A minibinder against a nucleotidyl transferase domain protein

We began with a helical minibinder of 94 residues, modelled against a polymerase nucleotidyl transferase domain-containing protein from Betaproteobacteria. All the structures and binding effects described here were computed, and none was measured.

Target sequence: MPPRDFACLQLQARHWALLRDLLARHAPQAEAWAYGSRVDGTAHETSDLDVVLRYPGDLSQDVPGWDDLKEAIQNSRLPILVDLHMWSRLPQSFHANIEAGYVVLQAGRDDEDQLGNSLLPNIKPPERERGLETDGDAAAEAGRAGV

Starting binder: DLADYLSSAERRHFRDYFREVIEELEEVIDDPDEAERLFAKAYRAELRALKRYFGGIALAYHAAFFRAAMERLETGGVAAMIRYIEAELRRLEQ

The binder laid its second helix across two stretches of the target, Glu45 to Asp48 and Ile73 to Leu81, both largely loop. Near one end, binder Asp33 and Glu36 paired with target Arg77. In the middle, binder Arg44 hydrogen-bonded to the target backbone, and farther along, binder Lys51 met target Thr46 and Asp48. The third helix added contacts with target Pro79, Glu45 and Arg14. Each round of substitutions was compared with the parent sequence, the best design up to that point.

1. The first round introduced G56R, and the design ranked higher. Position 56, in the binder's third helix, made no lasting contact with the target as either glycine or arginine, so the contacts did not explain the gain. Arginine generally suits a helix better than glycine does, and it may have steadied the fold. This variant became the parent sequence.

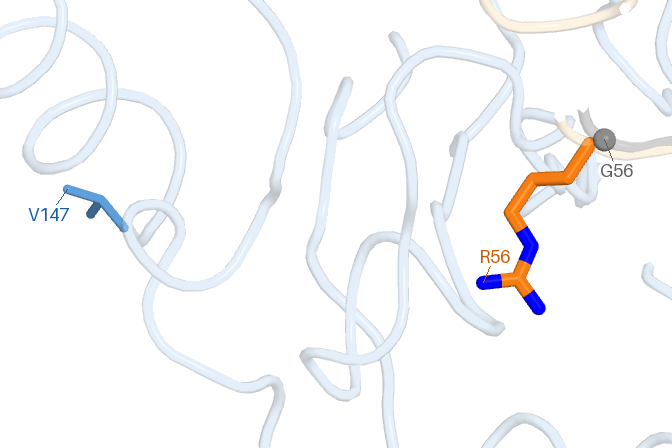
G56R and target Val147, with the old side chain in gray, the new one in orange and target residues in blue. These views use one predicted model apiece and draw its polar contacts as dashes; the text goes by what most predictions agree on, which may be fewer bonds.

2. With E36D, R44Y and L47Y together, predicted affinity decreased sharply. In the parent, binder Glu36 formed salt bridges with target Arg14 and Arg77, and binder Leu47 rested against Thr46 and Leu81. Binder Arg44 hydrogen-bonded to the backbone of Ile73, Gln74, Ser76 and Leu78, an arrangement a tyrosine could hardly reproduce. The variant could not be placed reliably on the target, and no single substitution could be blamed.

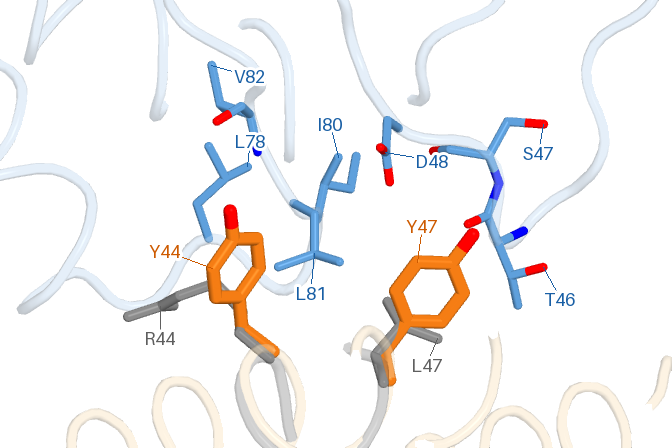
R44Y and L47Y, overlaid on the parent's pose, with target Thr46, Asp48, Leu78, Ile80 and Leu81.

3. Next came E36Q, R37N, K41Q and K51H, a combination that ranked far lower. All four replaced charged residues on the binder's second helix with largely neutral ones. Arg37 had only grazed the target, but Lys41 had hydrogen-bonded to target Asn75, and Glu36 and Lys51 had formed salt bridges, the latter with target Asp48. Losing those charge pairs was a plausible cause, although the new binding geometry was too uncertain to check.

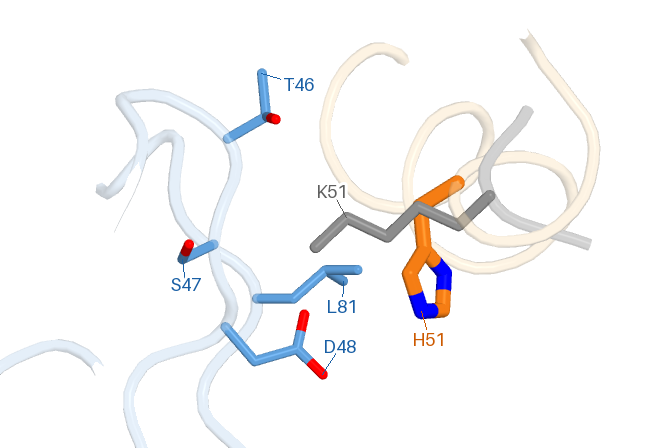
K51H, overlaid on the parent's pose, with target Thr46, Ser47, Asp48 and Leu81.

4. The substitutions R44N, K51Y and A63F were expected to reduce affinity greatly. No dependable arrangement of the complex emerged. Asparagine probably lacked the reach of binder Arg44, tyrosine removed the charge that had faced target Asp48, and phenylalanine added bulk where binder Ala63 had sat against target Glu45. Any of these could have contributed.

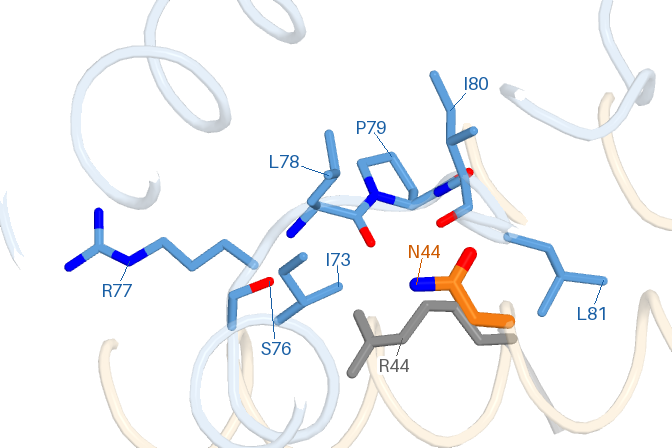
R44N, overlaid on the parent's pose, with target Ile73 and Ser76 through Leu81.

5. For R37E alone, predicted affinity was lower. Binder Arg37 had brushed target Asn75, Ser76 and Arg77, whereas the glutamate lay against Arg77 and formed a salt bridge with it. So an attractive-looking contact came with a lower rank. Perhaps another acid added little where binder Asp33 and Glu36 already served Arg77, but the contacts did not settle the matter.

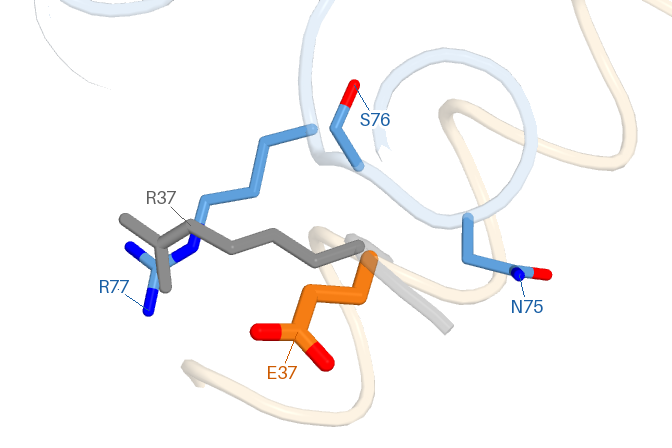
R37E with target Asn75, Ser76 and Arg77.

6. This round tested K51F by itself, and predicted affinity fell steeply. The binder's lysine had donated a hydrogen bond to the backbone of target Thr46 and paired with Asp48. Phenylalanine can do neither, and the variant had no well-defined position on the target. This suggested that the spot called for a flexible, positively charged donor, which also fitted the earlier variants carrying histidine or tyrosine there.

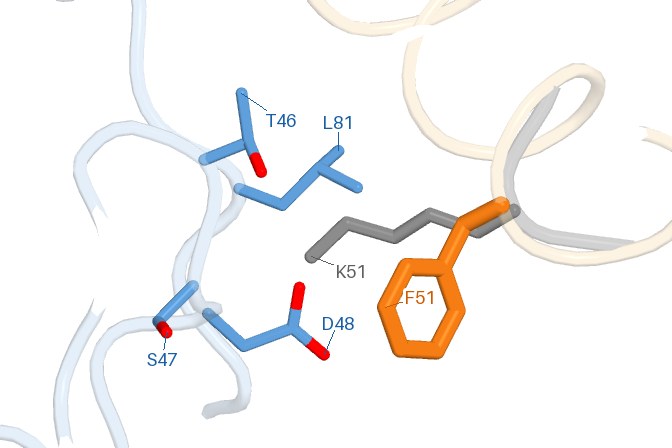
K51F, overlaid on the parent's pose, with target Thr46, Ser47, Asp48 and Leu81.

7. A variant carrying Y43S, R44L, A63R and F66W ranked much lower. Binder Tyr43, Arg44 and Phe66 had all leaned on target Pro79, and Ala63 on Glu45. The substitutions shrank one aromatic side chain, enlarged the other, crowded position 63 and removed the hydrogen-bonding group at 44. With the docking now uncertain, their effects could not be separated.

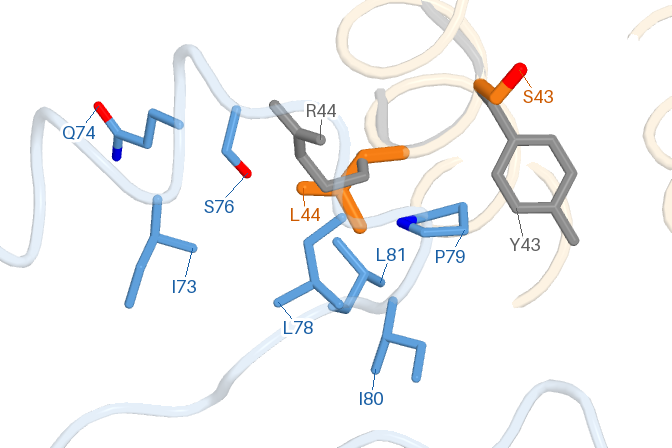
R44L and Y43S, overlaid on the parent's pose, with target Ile73, Gln74, Ser76 and Leu78 through Leu81.

8. When D33Y, A40E and R67W were combined, predicted affinity was far lower. Binder Asp33 and Arg67 had formed salt bridges with target Arg77 and Glu45, respectively, and aromatic replacements could keep neither. Binder Ala40 had fitted against Arg77, where glutamate may have been too large despite its complementary charge. These remained guesses, since the modelled placement was unreliable.

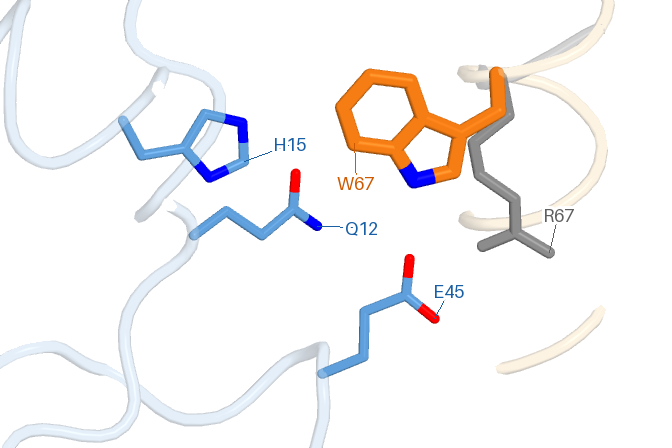
R67W, overlaid on the parent's pose, with target Gln12, His15 and Glu45.

9. The single substitution Y43L was expected to reduce affinity by a large margin. Leucine still touched target Pro79, as the binder's tyrosine had, but neighbouring Arg44 lost its contact with that proline, while binder Leu59 gained one with target Thr46. Aromatic rings often stack well on proline, and the tyrosine may also have helped position Arg44. Simply staying in contact appeared not to be enough.

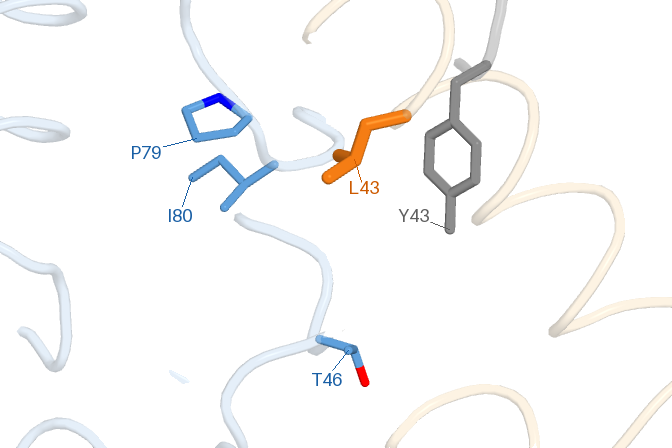
Y43L with target Thr46, Pro79 and Ile80.

10. With A9Q, K41M, R72E and A79R, predicted affinity increased. Of these binder positions, only 41 held a steady contact with the target: the lysine's hydrogen bond to Asn75 gave way to methionine packing against the same residue. That exchange may have helped, but so might the other substitutions, which lay in the first, third and fourth helices. All four were carried into the new parent sequence.

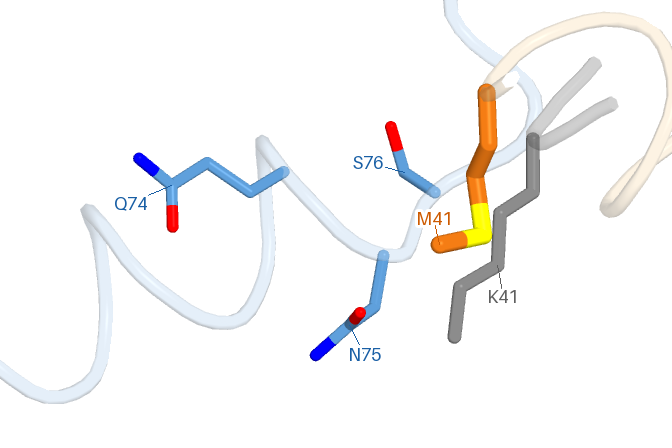
K41M with target Gln74, Asn75 and Ser76.

11. The following round brought M41Q, E46I and R56P, and the design ranked lower. Where binder Met41 had packed on target Asn75, glutamine hydrogen-bonded to it and to the backbone of Gln74. Binder positions 46 and 56 had no persistent target contact before or after. Proline can disturb a helix, so the loss may have come from the fold rather than from position 41.

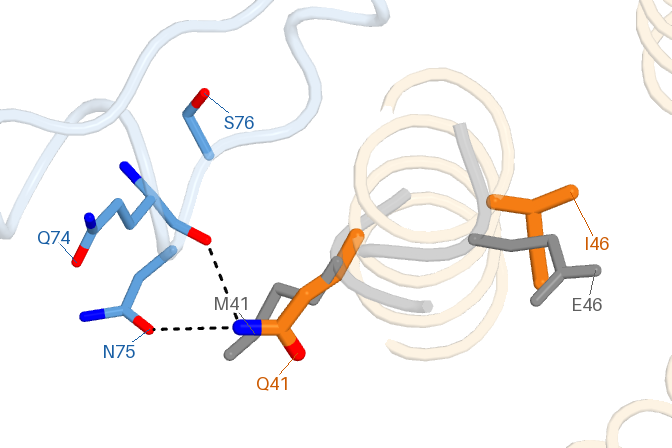
M41Q and E46I with target Gln74, Asn75 and Ser76.

12. Y84F left predicted affinity essentially unchanged. Removing this hydroxyl from the binder's fourth helix created no contact, and neither ring engaged the target. Elsewhere, the salt bridge between binder Glu74 and target Arg14 disappeared at no evident cost. The parent sequence was kept.

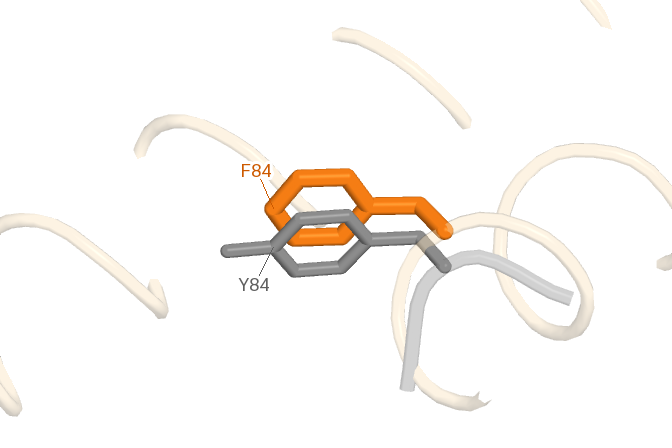
Y84F, with no target residue near enough to show.

13. Y84F was then combined with D1S and Y5R, and the set was expected to enhance affinity. Binder positions 1 and 5, in the N-terminal loop, made no stable target contact in either form. This time, however, Phe84 packed against Val147, the target's last residue. Since Y84F alone had been neutral, the gain seemed to need one or both N-terminal substitutions, perhaps acting indirectly. The parent sequence took on all three.

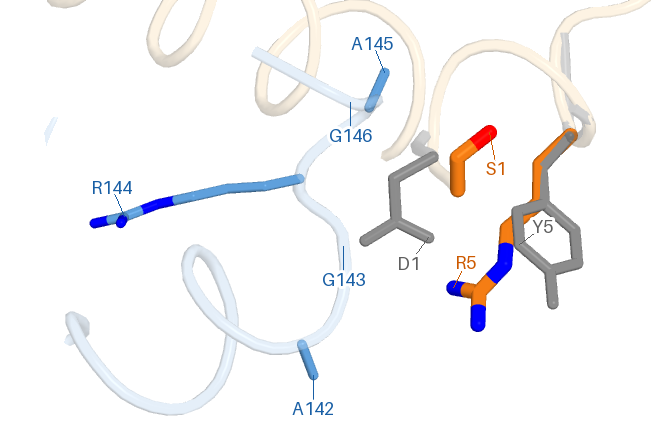
D1S and Y5R, with the previous binder overlaid on the new pose, and target Ala142 through Gly146.

14. For E36F, L59F and F65M together, predicted affinity decreased greatly. Binder Glu36 had both lain against target Arg77 and paired with its charge, whereas Leu59 had only skimmed Thr46 and Phe65 had no regular target contact. The lost salt bridge was the obvious suspect, though altered packing in the third helix could also have mattered. The variant settled into no convincing binding mode.

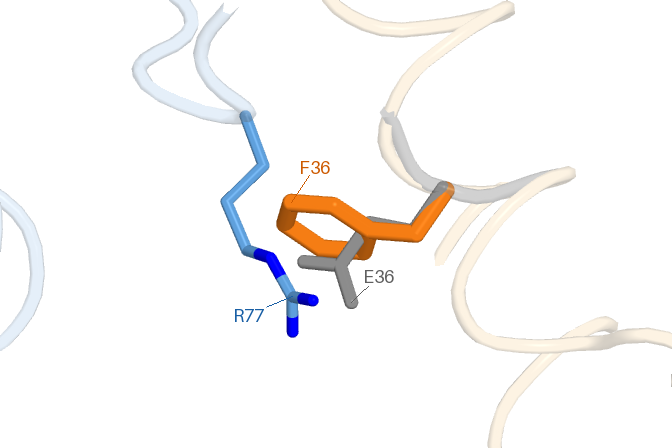
E36F, overlaid on the parent's pose, with target Arg77.

15. With A3K, the design ranked about level with its parent. Neither alanine nor lysine at this position in the binder's N-terminal loop held on to the target. The binder shifted in the modelled complex, but without clear benefit, and the substitution was not retained.

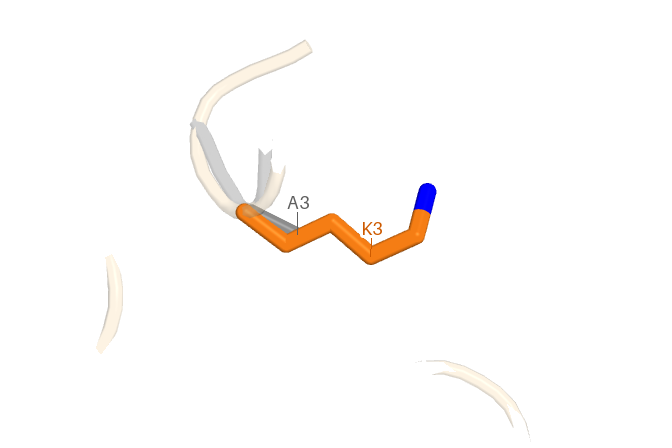
A3K, with the previous binder overlaid on the new pose and no target residue near enough to show.

The best design was therefore the one from round 13, carrying D1S, Y5R, A9Q, K41M, G56R, R72E, A79R and Y84F. It ranked far higher than the starting design, and its interface was predicted with confidence.

Final binder: SLADRLSSQERRHFRDYFREVIEELEEVIDDPDEAERLFAMAYRAELRALKRYFGRIALAYHAAFFRAAMEELETGGVRAMIRFIEAELRRLEQ

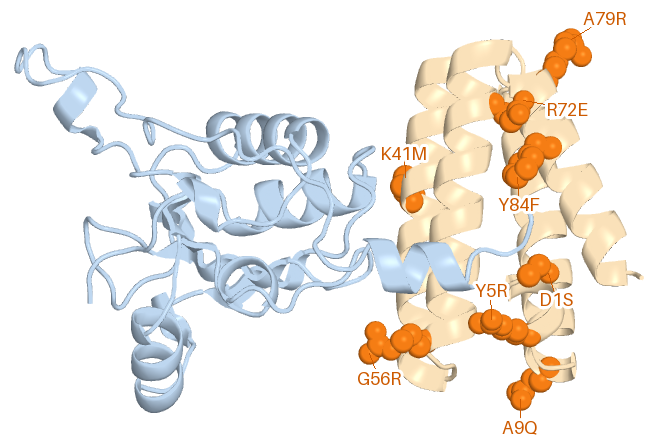
The final complex, with the target in pale blue, the binder in pale orange and side chains that differ from the start as orange spheres.

So what did this target want? The predictions favored keeping the core of the second helix. Single substitutions made the clearest case for a positively charged donor at binder position 51, facing target Thr46 and Asp48, and an aromatic ring at 43, against Pro79. They also favored arginine over glutamate at 37, beside Asn75. Binder Arg44, bonded to the target backbone, and Glu36, paired with Arg77, looked central too, although they were only ever changed alongside other residues.

Around that core, the best-ranked design kept small binder residues at 40 and 63, against target Arg77 and Glu45, and Arg67 paired with Glu45. Binder Leu47 and Arg48 covered target Leu81, and Phe66 met Pro79. At the edges, binder Met41 lay on Asn75, while Ala68 and Phe84 met Val147, though none of these was shown to help by itself. The predictions argued against trading the core charges for neutral or bulky side chains, and against assuming that an extra salt bridge or hydrogen bond must help. They favored preserving the central contacts and seeking gains at the rim and away from the interface.